Student: The target is the N-glycosidase Npun_R5314 from Nostoc punctiforme: MTIYFYKVWQPYGCFSNFSPHGIHIQDTYWATVEHYYQAQKFVGSKDAAIIPLIHAAATPEEAAALGRCSTRQLRRDWDLVKTQIMREAVLKKFLTHADIREVLLKTGDELLVENSPTDSFWGCGANKAGLNHLGKTLMSVREEIRNLLSLTGIYE

The starting binder is a nanobody, numbered sequentially along its chain: QVQLVESGGGLVQPGGSLRLSCAASGFTFSDQYMTWVRQAPGKGPEWIAVILTEDFTLRTDSTKGRFTISRDNAKNTLYLQMTSLKPEDTALYYCAKFQVRTLGFDYRGPGTQVTVSS

In silico complex, binder last:
């Protein structure tokens, strides 16, 4: 069975990078995964001064708009690291927030697909032929957490 | 370089309590998942507990909830609160960085000795 997710107000909306589930990375709090992801585009670039503005954006929509502006230079290695950066942030999100961790684990072995009509890299795109890297990341994080919980007989 | 220095061990009677500390340096402590491991004489390492976030910890059944892992990110310090200590808890205790993807750990410090005897 396939679980489709997209908007934060829809079923499984907590799987969206826009969900209000903040994370700490390098002693810095980020309001959403989207804030962090968009800021990481500029680490080490000449336009790194945008990072504090992305961090302080009131919404993930504003953070995304700032990060998608075509006049700013991305870090040189962005295409090589973006999937790993997303994975680290998504893992941190689901280790941090117990309620959405339970939602993720309860999906069992179902396929998870970001039903984005416009994003063929992270989502399935309009024709559902996209790469679905966010869905793949979520399924990988689900498995890592399941394996972690199965090894030690854990109580918390 | 990465340093982990354990302390707080000692000789204690059965039923006693100890708090172990692990001072960390050479890496961004708040980014790392951390664990306690113990090694009794003649035995392999035994995984005791991991802290993934301050609110998400995992513990082995062998301590039956007598041990609590915690951390203070402002002080770069990991803790293990031990209560109701038993002779079988006698071991050298180590802290380590924990890797969720591999379920692996690598301890580098000298450890701190805990000896429980009457």
């Amino acid at each position: 069975m396939t679980i489709y997710f997209y908007k934060v107000w829809q079923p499984y909306g907590c799987f969206s990078n826009f969900s209000p589930h903040g994370i700490h990375i390098q002693d810095t709090y980020w309001a959403t995964v989207e804030h962090y992801y968009q800021a990481q585009k500029f680490v080490g670039s000449k336009d790194a001064a945008i990072i504090p503005l992305i961090h302080a954006a009131a919404t993930p929509e504003e953070a995304a708009a700032l990060g998608r502006c075509s006049t700013r230079q991305l870090r040189r290695d962005w295409d090589l690291v973006k999937t790993q950066i997303m994975r680290e942030a998504v893992l941190k999100k689901f280790l941090t927030h117990a309620d959405i961790r339970e939602v993720l684990l309860k999906t069992g072995d179902e396929l998870l697909v970001e039903n984005s009509p416009t994003d063929s890299f992270w989502g399935c795109g309009a024709n559902k032929a996209g790469l679905n890297h966010l869905g793949k990341t979520l399924m990988s994080v689900r498995e890592e957490i399941r394996n972690l919980l199965s090894l030690t007989g854990i109580y918390e | 370089q990465v340093q982990l220095v354990e302390s707080g061990g000692g000789l204690v009677q059965p039923g006693g309590s100890l708090r172990l500390s692990c001072a960390a340096s050479g890496f961004t402590f708040s980014d790392q998942y951390m664990t306690w491991v113990r090694q009794a004489p003649g035995k392999g390492p035994e995984w005791i507990a991991v802290i993934l976030t301050e609110d998400f910890t995992l513990r082995t059944d062998s301590t039956k909830g007598r041990f609590t892992i915690s951390r203070d990110n402002a002080k770069n310090t990991l803790y293990l609160q031990m209560t109701s200590l038993k002779p079988e808890d006698t071991a050298l205790y180590y802290c380590a960085k924990f890797q969720v993807r591999t379920l692996g750990f690598d301890y580098r410090g000298p450890g701190t000795q805990v000896t429980v005897s009457s």

How does it sit?

Tutor: Every structure and outcome here is computed, and none rests on a binding measurement. In CDR1, T28, S30 and D31 meet the target's I25–D27 stretch, while Y33 lies against target K92 and L95. The binder's L52, L58, F98 and L103 surround L148 on a target helix. Binder R101 forms a salt bridge with target E144, and the framework reaches the target's C-terminal tail.

Student: Binder F56 touches target L95, R101 and L149, and binder L58 touches target L148 and I154. What do F56L and L58V do together?

Tutor: The mutant ranks far lower, with no reliable pose. Both side chains shrink and probably leave hydrophobic surface uncovered, though their effects can't be separated.

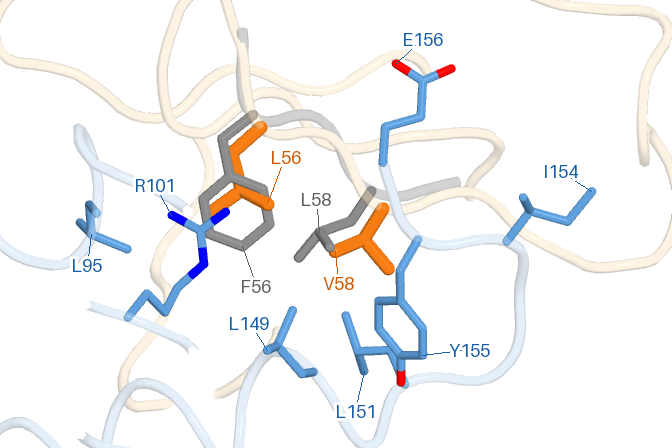
F56L and L58V near target L95, R101, L149 and I154, with old side chains gray, new ones orange and target residues blue. Dashes in these pictures mark polar contacts in a single prediction; a bond that most other predictions lack is treated as absent in the text.

Student: V100 in CDR3 only grazes target L95 and E144. What about V100L?

Tutor: Predicted binding is stronger, and this becomes the template. L100 rests against target L91, E144 and L148. Its extra carbon seems to bridge a gap to two helices, outweighing contacts lost at binder S30 and R101.

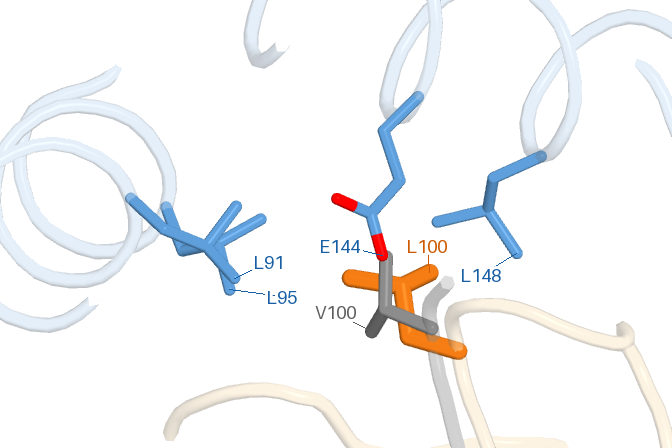
V100L among target L91, L95, E144 and L148.

Student: Besides those L100 contacts, D31 hydrogen-bonds to the backbone of target Q26, and Y33 touches target L95. Suppose we combine D31M, Y33D and L100Y?

Tutor: The modelled interface deteriorates sharply, and the binder's placement becomes uncertain. A lost hydrogen bond, a charge beside leucine or an oversized ring could each contribute.

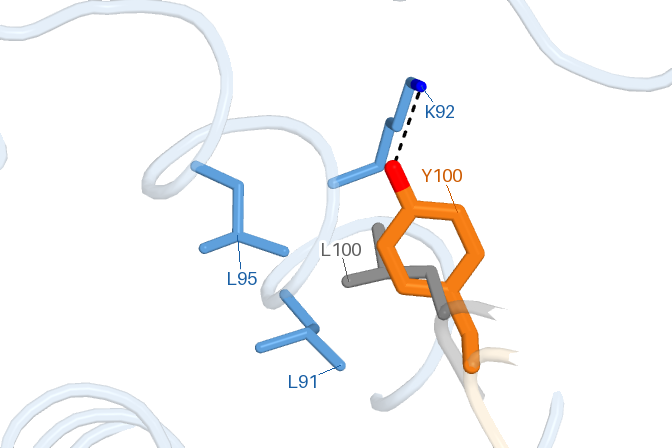
L100Y near target L91, K92 and L95, with the old binder laid onto the new pose.

Student: And Y33D with T28N, where the threonine touches target Q26?

Tutor: That ranks much lower. N28 hydrogen-bonds to target D27, but the pose shifts, D33 has no steady partner, and binder T53 and F56 leave target L95. Both mutants carrying Y33D fare badly, suggesting that aspartate suits this hydrophobic patch poorly, although neither isolates it.

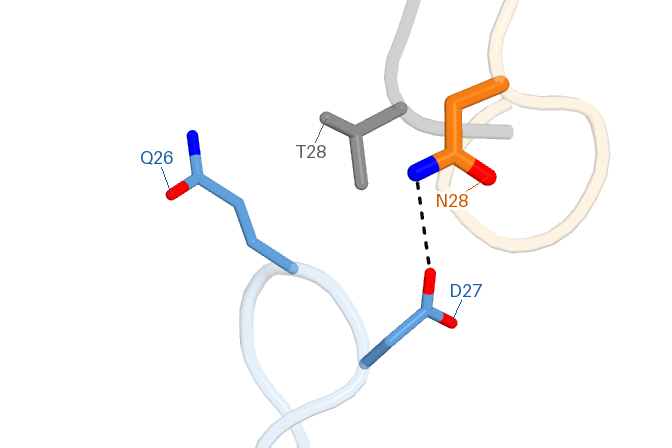
T28N beside target Q26 and D27.

Student: R59 in CDR2 lies against target Y155. How does R59I fare?

Tutor: Predicted binding is probably weaker. I59 makes a backbone hydrogen bond with target G153, but D31 loses packing against target Q26, as does L100 against target E144. Gains along the tail may cost fit elsewhere.

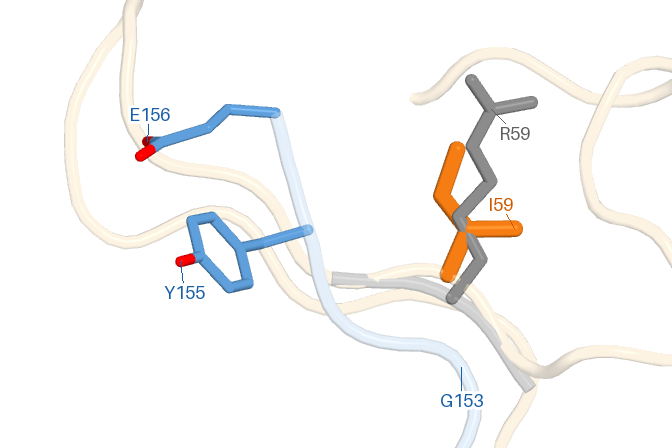
R59I with target G153, Y155 and E156.

Student: Q32 in CDR1 has no steady contact, and T57 in CDR2 brushes target Y155 and E156. What of Q32Y plus T57S?

Tutor: The pair ranks lower. Contacts at both positions stay as they were, while binder L103 trades target L151 for N147. The contacts offer no clear explanation.

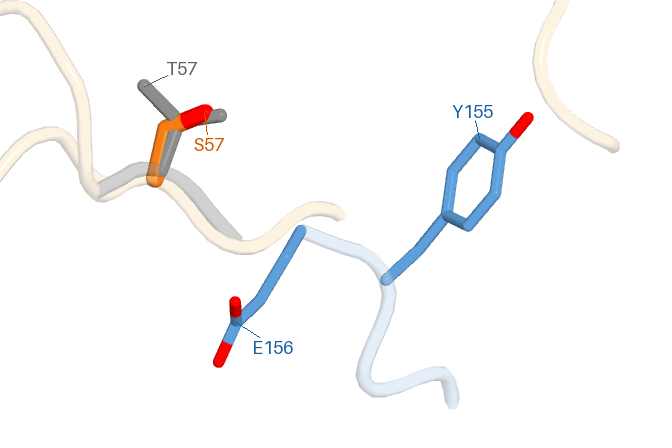
T57S near target Y155 and E156.

Student: T28 touches target Q26, and binder R101 now hydrogen-bonds through its backbone to target E144. What happens with T28Q and R101N?

Tutor: The modelled interface deteriorates. Q28 adds hydrogen bonds to target Q26 and D27, but N101 hardly reaches target E144. Removing a positive charge near that glutamate may cost more than the new bonds supply.

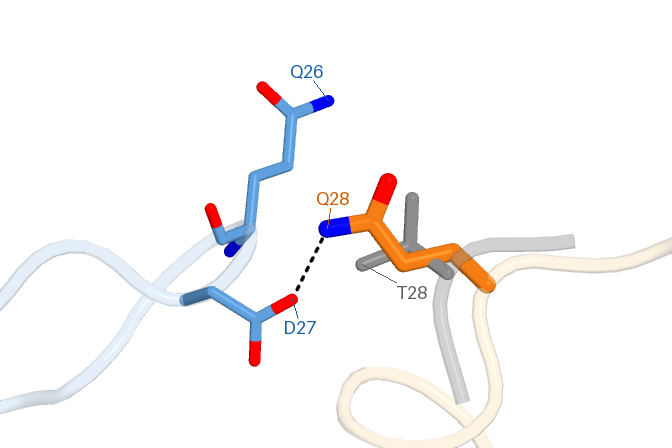
T28Q beside target Q26 and D27.

Student: Q99 in CDR3 has no lasting contact with the target. Does Q99I matter?

Tutor: The ranking is essentially unchanged. I99 finds no partner either, and a new hydrogen bond from binder T57 to target E156 brings no evident benefit. The template stays.

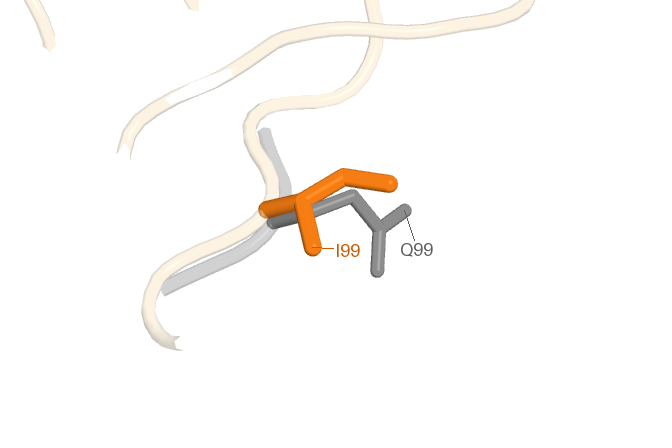
Q99I, with no target residue close enough to draw.

Student: L58 sits against target L148, L149 and I154. What does L58A do?

Tutor: Predicted binding is far weaker. A58 touches target L148, T152 and Y155, but no longer the target's L149 or I154. A methyl group probably can't fill the space between helix and tail. This also suggests that L58V contributed to the earlier drop.

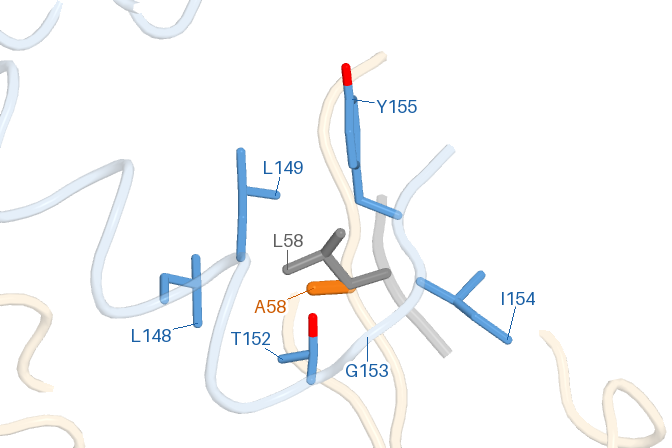
L58A with target L148, L149, T152, I154 and Y155.

Student: Back in CDR1, with D31 bonded to target Q26 and Y33 on target L95, what about D31V and Y33F?

Tutor: This mutant ranks lower. Both residues keep their packing partners, but valine cannot make aspartate's hydrogen bond to the target backbone, which is a plausible cause.

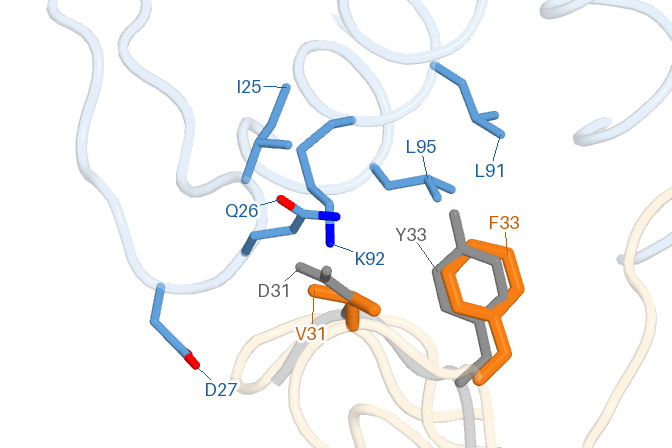
D31V and Y33F near target Q26, D27, K92 and L95.

Student: Suppose Y33F, on target L95, comes instead with Q99I and G104S, at CDR3 positions without steady contacts?

Tutor: The modelled interface improves, and all three join V100L in the template. F33 still touches target L95, I99 and S104 have no steady partners, and binder L103 gains target N147. CDR3 may settle differently, but no single mutation can take the credit. Since F33 is tolerated here, D31V looks the likelier culprit in the previous mutant.

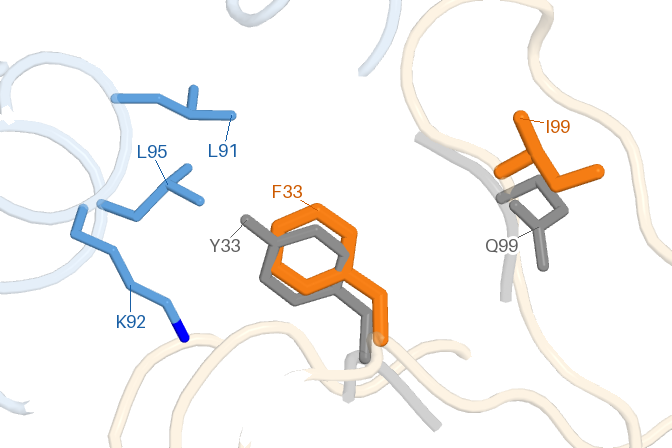
Y33F and Q99I, with target L91, K92 and L95.

Student: What if F33, against target L95, undergoes F33L?

Tutor: It ranks far lower. L33 still reaches target L95, but binder T53 loses that contact, L103 leaves target N147, and D31 approaches the like-charged target E88. The broad aromatic ring probably seats the loops in a way leucine cannot.

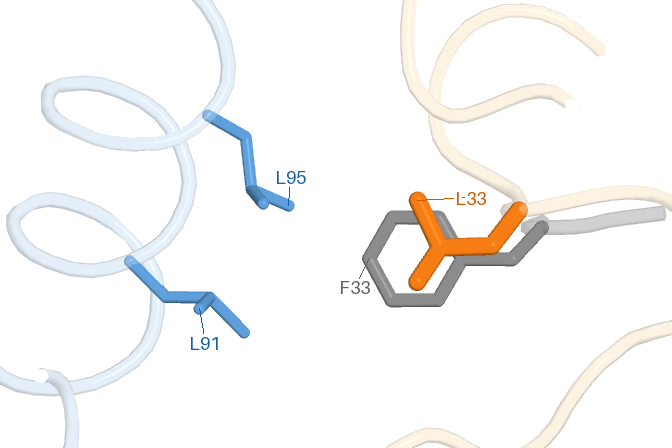
F33L beside target L91 and L95.

Student: R59 touches target Y155 and forms a salt bridge with target E156. F98 meets target L148, and L103 covers target N147, L148 and L151. How about R59Y, F98W and L103W?

Tutor: Predicted binding is much weaker, and no dependable pose emerges. Two tryptophans may crowd target L148, and tyrosine cannot keep the salt bridge.

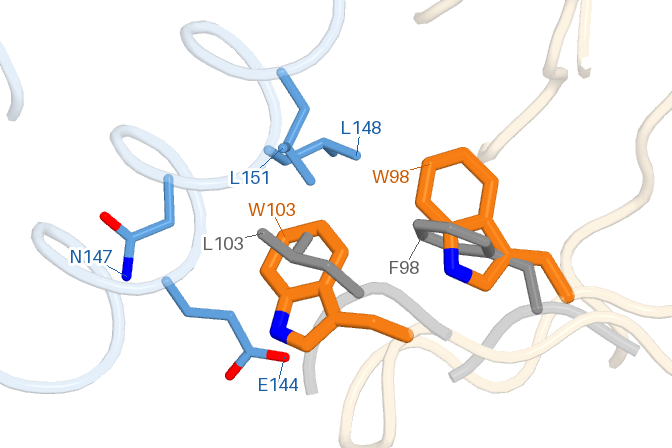
F98W and L103W near target E144, N147, L148 and L151.

Student: And L103M alone, facing those same three target residues?

Tutor: The modelled interface deteriorates. M103 keeps all three, while binder F56 exchanges target L149 for Y155. Branched leucine may fit more snugly than flexible methionine, though the local contacts don't show why.

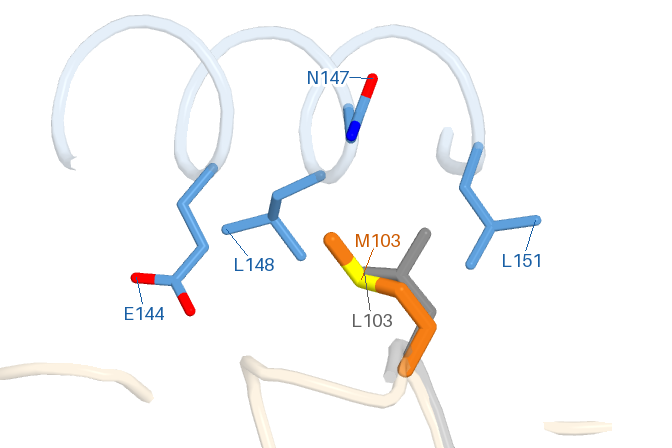
L103M with target E144, N147, L148 and L151.

Student: Neither Q32 in CDR1 nor D106 in CDR3 steadily touches the target. What comes of Q32M and D106L?

Tutor: The mutant ranks slightly higher and becomes the template. Neither new residue makes a steady contact, so any benefit is presumably indirect.

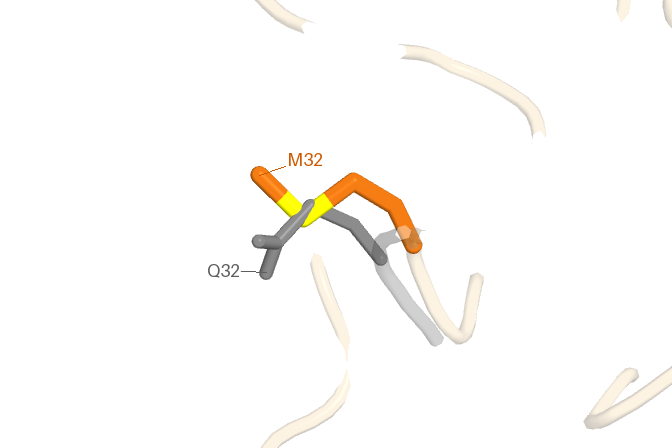
Q32M, with no target residue near enough to show.

Student: T57 still skims target Y155 and E156. What does T57S do by itself?

Tutor: Predicted binding is about the same, and the template is kept. S57 skims the same residues, so threonine's methyl seems dispensable. Elsewhere, binder K64 gains target Y155, while binder R101 loses both its salt bridge to target E144 and its closeness to the like-charged target R87. This points to Q32Y for the earlier decline, though the template differed.

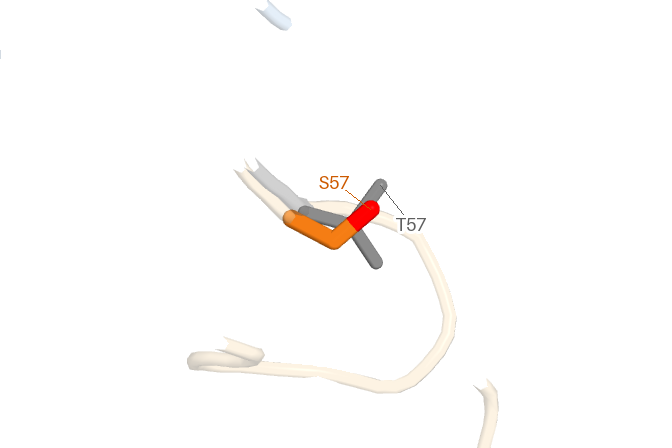
T57S, with no target residue drawn.

Student: Which design is best overall?

Tutor: The one carrying Q32M, Y33F, Q99I, V100L, G104S and D106L. It ranks far higher than the start, with a confidently predicted interface: QVQLVESGGGLVQPGGSLRLSCAASGFTFSDMFMTWVRQAPGKGPEWIAVILTEDFTLRTDSTKGRFTISRDNAKNTLYLQMTSLKPEDTALYYCAKFILRTLSFLYRGPGTQVTVSS

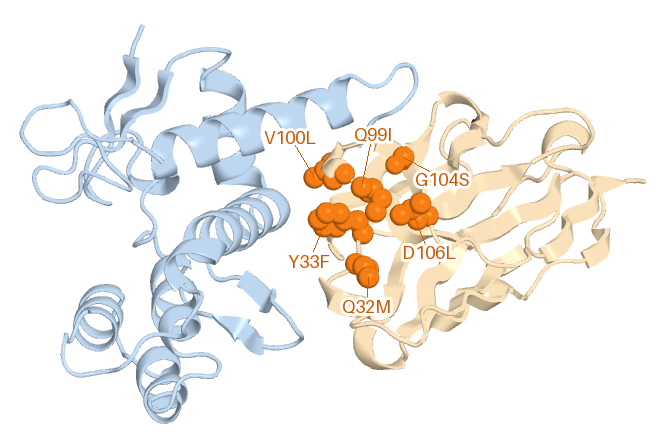
The final complex, with the target pale blue, the binder pale orange and the mutated side chains as orange spheres.

Student: So what does this target want from a binder?

Tutor: The predictions favor well-fitted hydrophobic cover over target L91, L95, L148 and L149. On the binder, that means leucine at 58, 100 and 103 and an aromatic ring at 33, alongside L52, F56 and F98. Around that core, they favor keeping D31 bonded to target Q26, R59 along the target's tail and binder R101 near target E144, though the evidence for these is less firm. They argue against shrinking binder 33 or 58 and against methionine at 103. Judging from combined mutations only, they also disfavor a negative charge at 33 and bulkier rings at 98, 100 and 103. Extra hydrogen bonds at the rim don't appear to make up for a poorer fit in the core.